Target, the Impact N-terminal domain-containing protein from the Terrabacteria group: MLLNEFELTIKKSKFIGLLYKIDTEEDIKKILSDVKGKHPKAKHFPYAYILGSSAGKTDDKEPHNSAGMQIYNILNYNNLNSHLLIIIRYFGGTKLGASNLLRTYLEVAKNVTKKITN

Starting minibinder: QTLDDIIKLIIERLGIPEELFEEIEGKTKDEVYEVLDKMVESGELSDELKIKFVLVLVDADNLEEAMEILANQ

The two are predicted to dock like this:
């Protein structure tokens, strides 16, 4: 179930954070397939989830630990078990350095989870 | 200024050479991120230390907050 959405644009790249409540690993597969189908021109779909004692993350070809780990840390910090957070990136033609990407993914993850933590 | 003071603290706590501070002094956060990325590329800074550095810069607005974040890493 989609709980929240947050979008920002920096140096012509667009980032869309999507926060889901999930019950099973099959929910993760279905949500990822649907999101990728709705965003065929997006370049990257980094995500993280926590589901019971299980967790997963990926940078989806972004620089090492710039996206997936930061998303996971936000889920963990806010005690968001049974959640999946996906951040969609559209590349806008201007490079973002690895540190700026890390900061941006962290900002998107924080904002999309902000209402849930209150 | 407050950003320069936070950078000095990070450099001291992470054991980064003081020479780095002179290159970063007076820069904006975006410019600092670019310097850090170049230092990782050149091998002067590890990727792990860069990530710790950036995480402090993102969340700390003052020295007290920076000290707290560094203590929890």
């Amino acid at each position: 179930m989609l709980l929240n959405e947050f979008e920002l644009t920096i140096k012509k790249s667009k980032f869309i954070g999507l926060l889901y409540k999930i019950d099973t690993e099959e929910d993760i597969k279905k949500i990822l397939s649907d999101v990728k189908g709705k965003h065929p021109k997006a370049k990257h779909f980094p995500y993280a989830y926590i589901l019971g004692s299980s967790a997963g993350k990926t940078d989806d070809k972004e620089p090492h630990n710039s996206a997936g780990m930061q998303i996971y840390n936000i889920l963990n910090y806010n005690n968001l078990n049974s959640h999946l957070l996906i951040i969609i990136r559209y590349f806008g033609g201007t490079k973002l350095g690895a540190s700026n990407l890390l900061r941006t993914y962290l900002e998107v993850a924080k904002n999309v989870t902000k209402k849930i933590t209150n | 200024q407050t950003l320069d003071d936070i950078i000095k603290l990070i450099i001291e706590r992470l054991g980064i050479p003081e020479e780095l501070f002179e290159e970063i002094e007076g820069k904006t956060k975006d410019e600092v991120y670019e310097v850090l990325d170049k230092m990782v590329e050149s091998g002067e800074l590890s990727d792990e230390l860069k990530i710790k550095f950036v995480l402090v810069l993102v969340d700390a607005d003052n020295l007290e907050e920076a000290m707290e974040i560094l203590a929890n890493q």

All structures and effects on binding described here were computed, and none was measured.

## Variant 1

Note on p.Glu34Asp/p.Leu55Gln/p.Asp59Phe: predicted affinity for the target improved greatly. On binder helix 4, Phe59 gave up the aspartate's salt bridge to target Lys110 and instead packed against that lysine and Ile74. Binder Gln55 and Asp34 hydrogen-bonded to target Gln70 and Asn100, respectively, whereas their predecessors had only grazed the surface. Binder Asp30 also gained a salt bridge to target Arg103. Both the nonpolar packing and the new polar contacts may have helped. This became the working design.

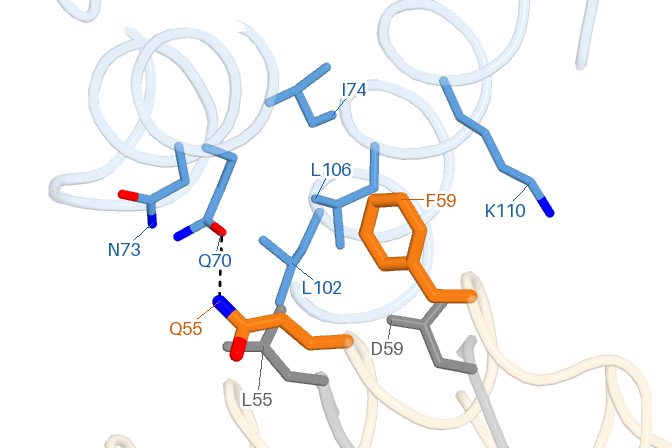
The p.Asp59Phe/p.Leu55Gln swaps near target Gln70, Ile74 and Lys110, with old side chains gray, new ones orange and target residues blue. These views use one predicted model apiece and draw its polar contacts as dashes; the discussion ignores those that don't recur across predictions.

## Variant 2

When we introduced p.Ile51Leu/p.Val58Met/p.Phe59Gln, we saw much looser predicted binding. The binder could not be placed reliably. Its original residues had covered a largely nonpolar stretch of the target, including Leu102, Leu106 and Ile74. Reshaping two side chains and making the third polar plausibly spoiled that fit.

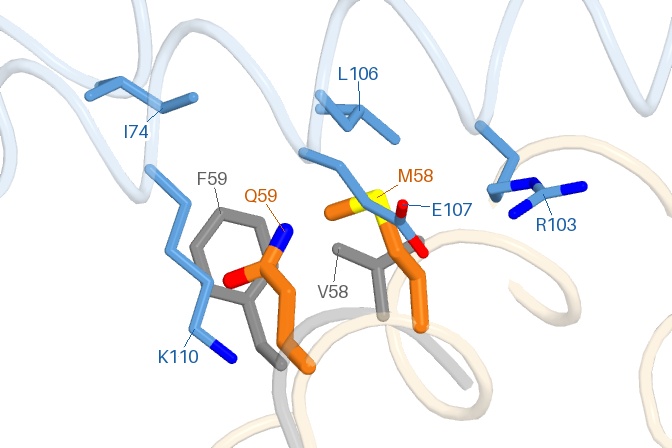
The p.Val58Met/p.Phe59Gln swaps, overlaid on the earlier pose, near target Ile74, Leu106 and Lys110.

## Variant 3

As I read it, p.Tyr33Trp/p.Asp37Thr was a large loss for modelled binding. No dependable complex emerged. Binder Tyr33 had rested on target Ser99 and Arg103, while binder Asp37 had hydrogen-bonded to the target backbone at Ala98 and Ser99. Threonine may have been a poor substitute for that carboxylate, or tryptophan too bulky.

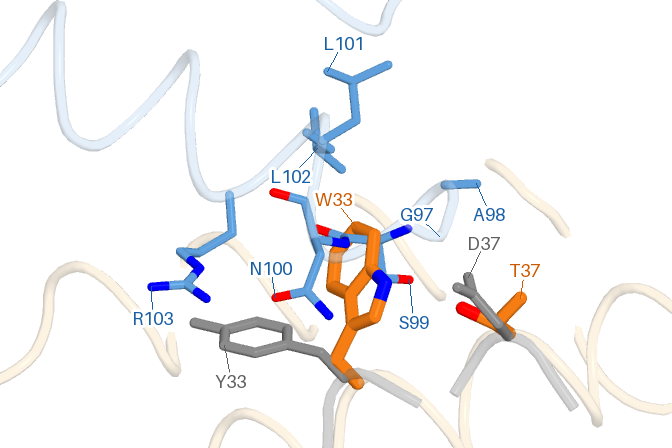
The p.Tyr33Trp/p.Asp37Thr swaps, superimposed on the earlier pose, beside target Gly97 through Arg103.

## Variant 4

The p.Asp34Ala/p.Asp37Glu variant was predicted to lose much of its affinity. Its position on the target was uncertain. Alanine could not supply the side-chain hydrogen bond from binder Asp34 to target Asn100. Glutamate kept the charge of binder Asp37, but its extra carbon may have misaligned the carboxylate with the target backbone.

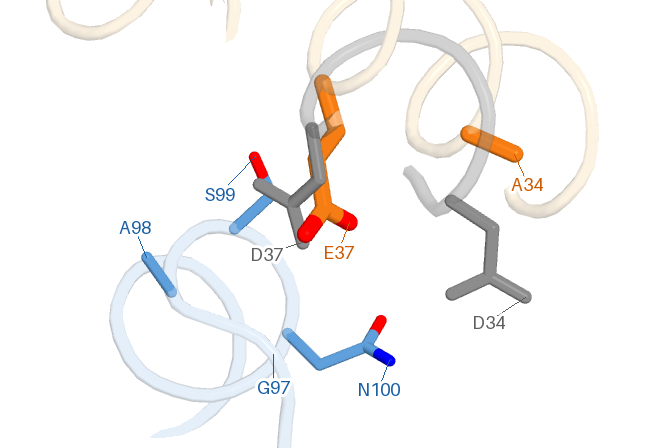
The p.Asp37Glu/p.Asp34Ala swaps beside target Gly97, Ala98, Ser99 and Asn100.

## Variant 5

Within the binder, p.Asp30Glu/p.Ile51Leu/p.Val58Ile sharply decreased computed affinity. There was no trustworthy pose to inspect. Previously, binder Asp30 had paired with target Arg103, and binder Ile51 and Val58 had lain along the target helix bearing Leu102 and Leu106. Each swap preserved chemical character, suggesting that length or shape mattered at one or more of these sites.

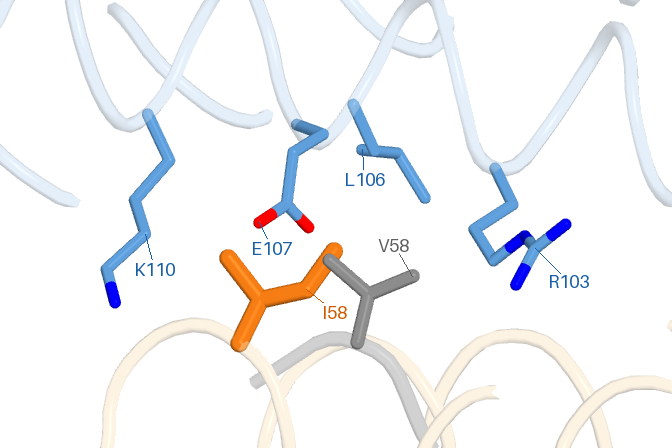
The p.Val58Ile swap among target Arg103, Leu106, Glu107 and Lys110.

## Variant 6

Note on p.Tyr33Ser/p.Lys50Met: predicted affinity improved. Binder Lys50 had hardly reached the target, but Met50 settled against its Ala98, Ser99 and Leu102, a patch that seemed to suit a flexible, uncharged chain. Binder Ser33 replaced ring packing on target Arg103 with a hydrogen bond and lay against Ser99 and Asn100. Nearby, binder Asp34 gained a salt bridge to target Lys11. Both swaps entered the working design, with their separate contributions unresolved.

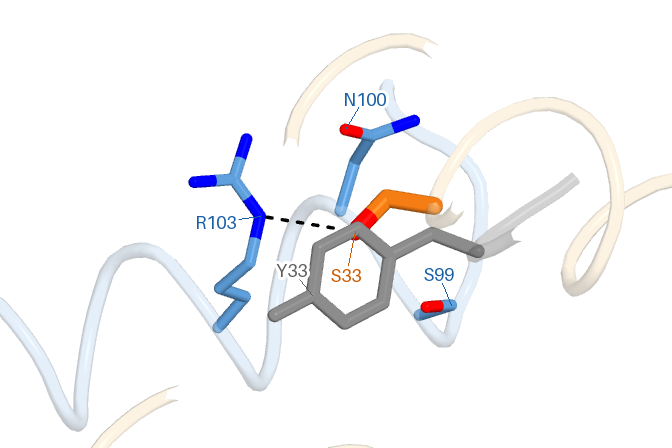
The p.Tyr33Ser swap beside target Ser99, Asn100 and Arg103.

## Variant 7

With p.Asp37Leu/p.Val58Trp introduced, modelled binding became far looser. The prediction settled on no clear arrangement. Leucine's side chain could not reproduce the hydrogen bonds from binder Asp37 to target Ala98, Ser99 and Asn100. Tryptophan may also have overfilled the space that binder Val58 occupied against target Arg103, Leu106 and Glu107.

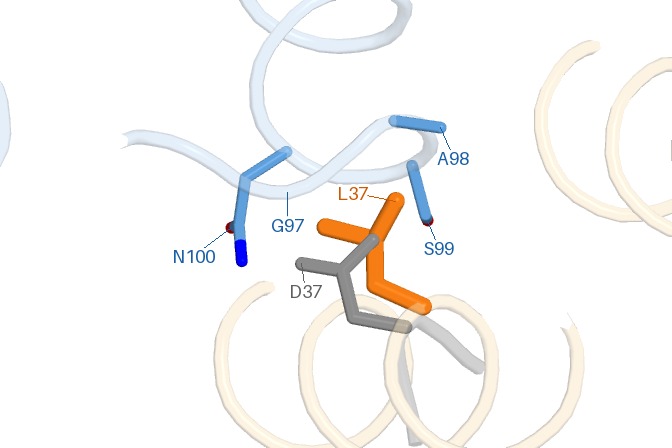
The p.Asp37Leu swap, mapped onto the earlier pose, near target Gly97 through Asn100.

## Variant 8

To my eye, p.Leu36Gly/p.Met50Gln was a heavy loss for predicted binding. Binder Gly36 kept little of leucine's contact with target Ser99. Binder Gln50 hydrogen-bonded to that serine but lost methionine's packing, including that on target Ala98 and Leu102. The new bond apparently did not repay the lost packing, and glycine may also have destabilized binder helix 3.

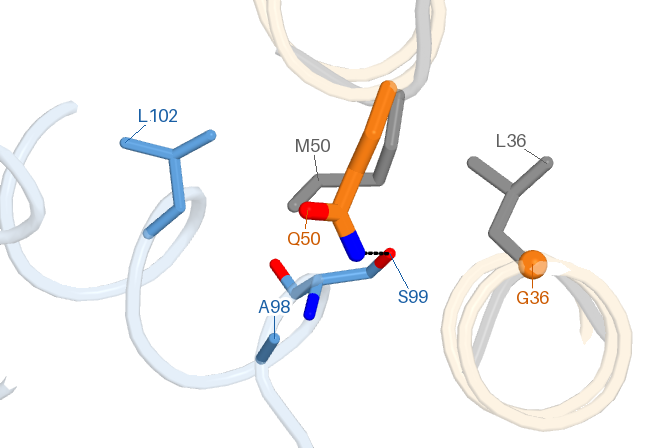
The p.Met50Gln/p.Leu36Gly swaps near target Ala98, Ser99 and Leu102.

## Variant 9

The p.Ile24Phe/p.Ser33Tyr variant gained predicted affinity. The restored binder Tyr33 leaned on target Arg103, replacing serine's hydrogen bond there, and made a backbone hydrogen bond with target Ser99. Binder Asp37 extended its bonding to the backbone of target Asn100. Binder position 24, on helix 2, had no lasting target contact before or after, so any effect there was presumably indirect. Both swaps were carried into the working design.

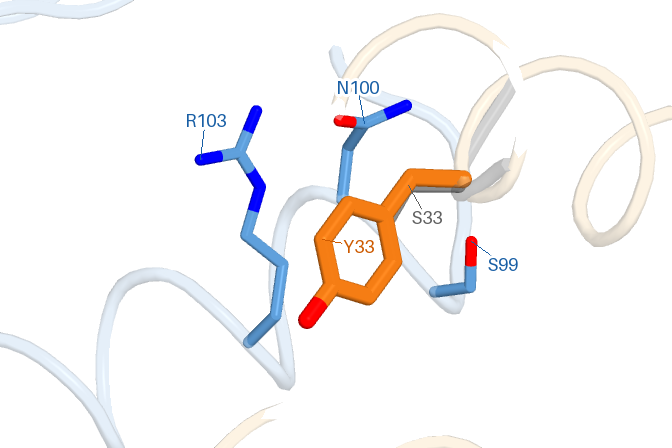
The p.Ser33Tyr swap next to target Ser99, Asn100 and Arg103.

## Variant 10

In the binder, p.Leu36Asn/p.Asp37Thr/p.Gln55Thr greatly decreased expected affinity. Binder Thr37 still bonded to the backbone of target Ser99 but lost aspartate's bonds to Ala98 and Asn100. Binder Asn36 only brushed that serine, and binder Thr55 lacked the bond to target Gln70. The thinner network at position 37 was a plausible cause, though it was not tested alone.

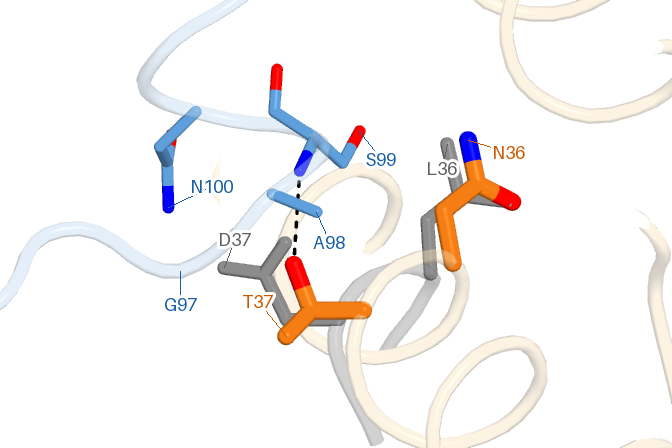
The p.Asp37Thr/p.Leu36Asn swaps alongside target Gly97 through Asn100.

## Variant 11

Note on p.Glu25Lys/p.Val35Ile: computed affinity stayed about where it was. Neither binder position engaged the target consistently with either side chain, which probably explained why even a charge reversal in the loop was tolerated. The swaps were not kept.

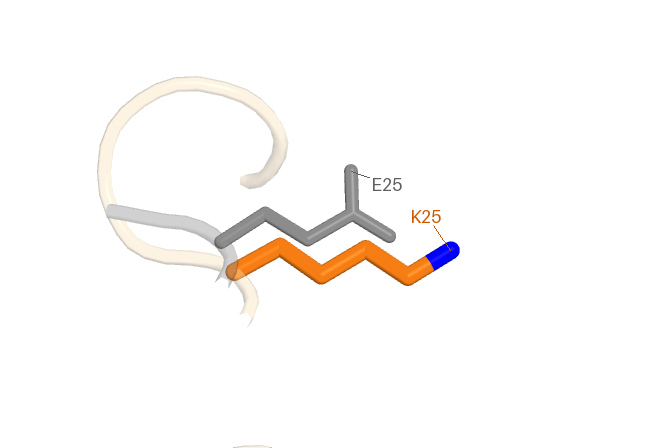
The p.Glu25Lys swap, with no target residue near enough to draw.

## Variant 12

On introducing p.Leu36Ile/p.Gln55Lys, we saw roughly steady predicted binding. Binder Ile36 sat against target Ser99 as leucine had, and binder Lys55 preserved the hydrogen bond to target Gln70. Each seemed able to do its predecessor's job, although binder Met50 lost its packing against target Leu102. The working design was unchanged.

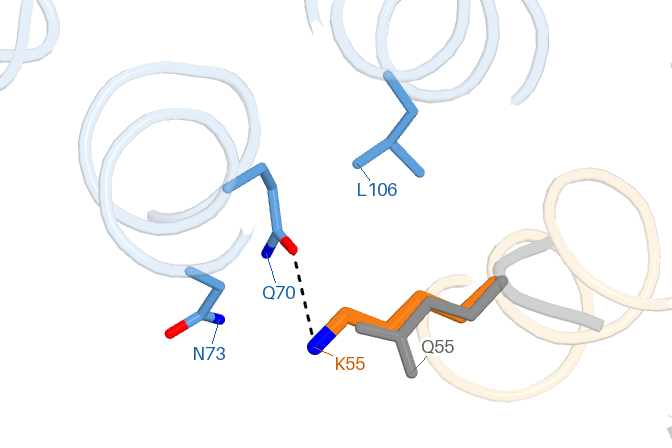
The p.Gln55Lys swap near target Gln70, Asn73 and Leu106.

## Variant 13

The way I saw it, p.Val54Leu/p.Val58Lys was a major loss for computed binding. No convincing docked structure resulted. Binder Val54 had fitted against target Ser99, Leu102 and Arg103, with binder Val58 farther along the same target helix. Leucine may have crowded this close approach, while lysine would have brought positive charge near target Arg103 and Lys110.

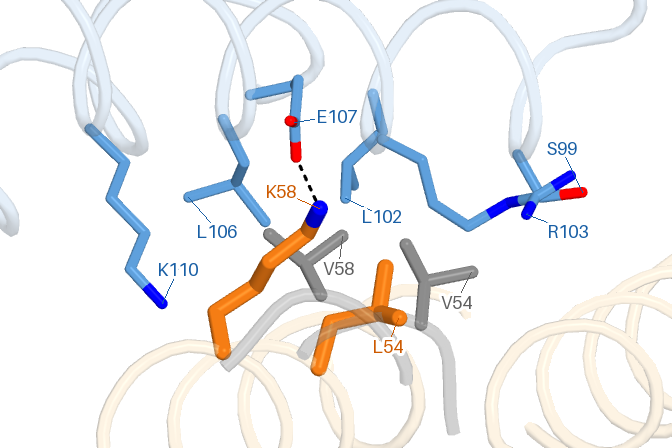
The p.Val58Lys/p.Val54Leu swaps by target Leu102, Arg103, Leu106 and Lys110.

## Variant 14

The p.Leu20Tyr/p.Glu44Lys/p.Gln55Arg variant roughly kept the predicted affinity of the working design. Binder Arg55 merely skimmed target Gln70, Asn73 and Leu106, so glutamine's hydrogen bond to Gln70 appeared dispensable. The other two positions made no persistent target contact, and none of these swaps was retained.

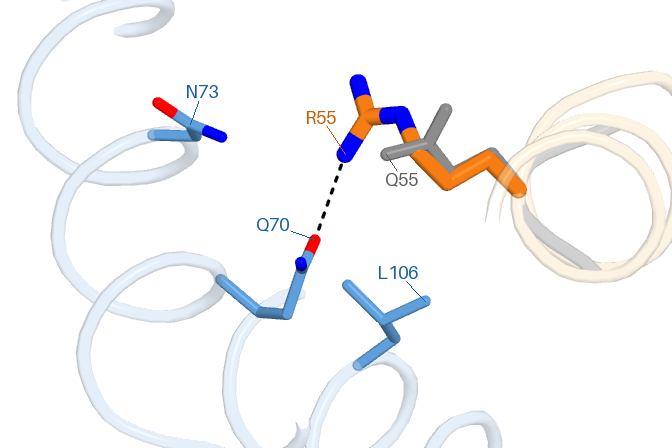
The p.Gln55Arg swap beside target Gln70, Asn73 and Leu106.

## Variant 15

Within the binder, p.Arg13Lys/p.Ile51Ala did not appreciably alter modelled affinity. Binder Ala51 gave up most of isoleucine's contact with target Leu102, and the bond from binder Gln55 to target Gln70 disappeared. Binder position 13 stayed out of the interface. Perhaps binder Met50 and Val54 covered that leucine well enough. The working design stood.

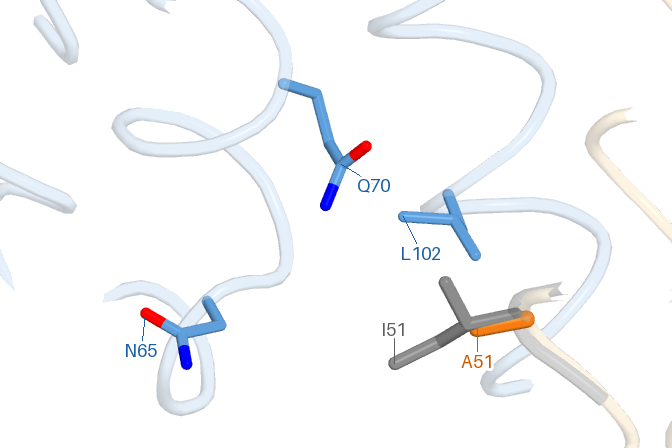
The p.Ile51Ala swap near target Asn65, Gln70 and Leu102.

## Variant 16

Note on p.Asp37Leu/p.Val54Met: predicted affinity weakened severely. The binding geometry was left unresolved. Leucine removed the binder carboxylate that had bonded to target Ala98, Ser99 and Asn100, and methionine put a longer chain where valine had fitted against the target helix. Either could have been responsible.

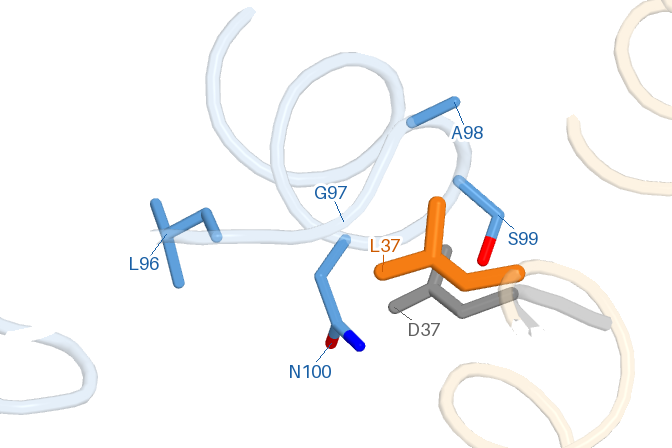
The p.Asp37Leu swap, placed on the earlier pose, beside target Leu96 through Asn100.

## Variant 17

When we introduced p.Gln1Ser/p.Asn62Thr, expected binding held about steady. Both binder positions lay in loops, and neither the old nor the new residues held a contact with the target. These polar exchanges were not carried forward.

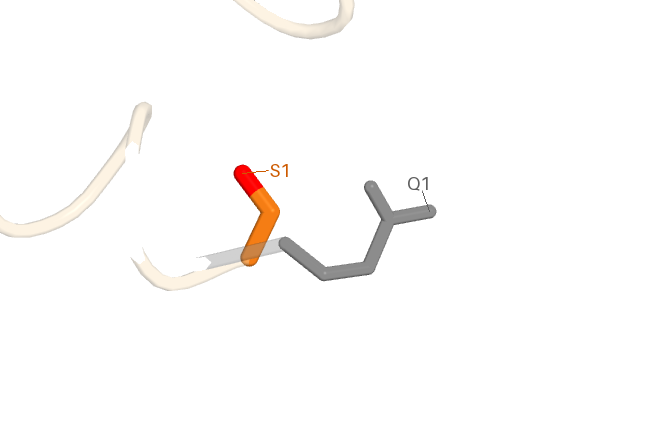
The p.Gln1Ser swap, with no target residue within drawing distance.

## Variant 18

In my reading, p.Asp30Trp/p.Asp34Tyr was a large loss for predicted binding. Binder Trp30 lay against target Arg103 but could not replace the salt bridge. Binder Tyr34 lost both the salt bridge to target Lys11 and the hydrogen bond to target Asn100, finding no stable partner. This basic patch appeared to favor negative charge over aromatic bulk.

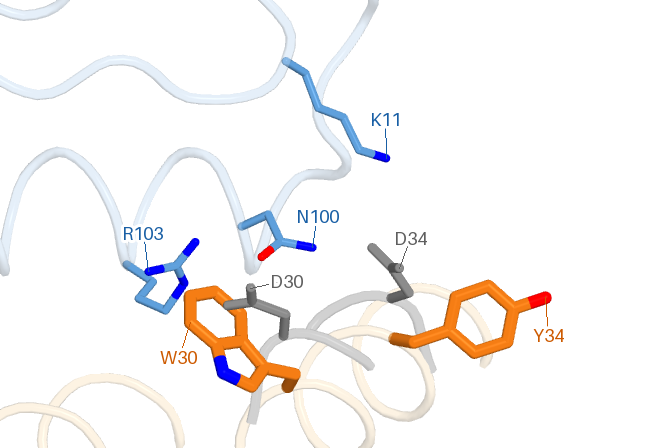
The p.Asp30Trp/p.Asp34Tyr swaps near target Lys11, Asn100 and Arg103.

## Final design

Variant 9 was the best overall, with far stronger predicted binding than the start. It carried p.Ile24Phe/p.Glu34Asp/p.Lys50Met/p.Leu55Gln/p.Asp59Phe, and its interface, built from binder helices 3 and 4, was modelled with confidence.

Final sequence: QTLDDIIKLIIERLGIPEELFEEFEGKTKDEVYDVLDKMVESGELSDELMIKFVQVLVFADNLEEAMEILANQ

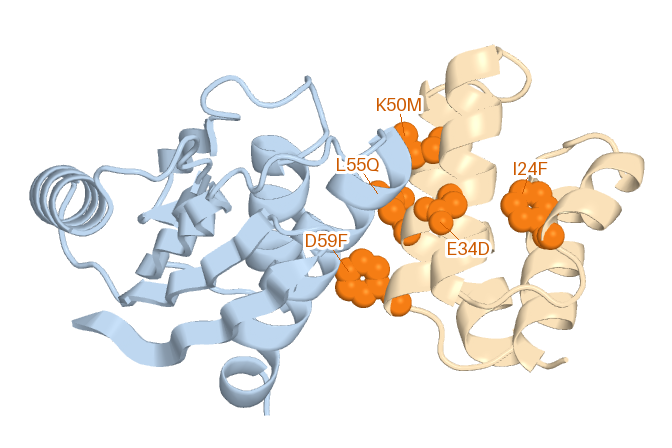
The whole final complex, with the target pale blue, the binder pale orange and side chains that differ from the start shown as orange spheres.

## What the predictions favored

On binder helix 3, the predictions favored short acidic side chains. Asp30 paired with target Arg103, and Asp34 with target Lys11 and Asn100. Binder Asp37 met the backbone of target Ala98 through Asn100 at the start of a helix, where exposed amides generally suit a carboxylate. Every variant replacing Asp37 fared far worse, although each also carried another swap. Beside these acids, the best design had Tyr33 against target Arg103 and Leu36 against target Ser99, with isoleucine tolerated at 36.

On binder helix 4, they favored fitted nonpolar packing: methionine at 50 against target Ala98 and Leu102, compact valines at 54 and 58 along the target helix, and phenylalanine at 59 against target Ile74, Leu106 and Lys110. Binder positions 51 and 55 were more forgiving, accepting alanine at the former and lysine or arginine at the latter.

The changes to avoid, judged from combined swaps, were lengthening or neutralizing the binder's three helix 3 aspartates, enlarging its valines at 54 and 58, and replacing its nonpolar contacts with glycine or asparagine at 36 or glutamine at 50 or 59.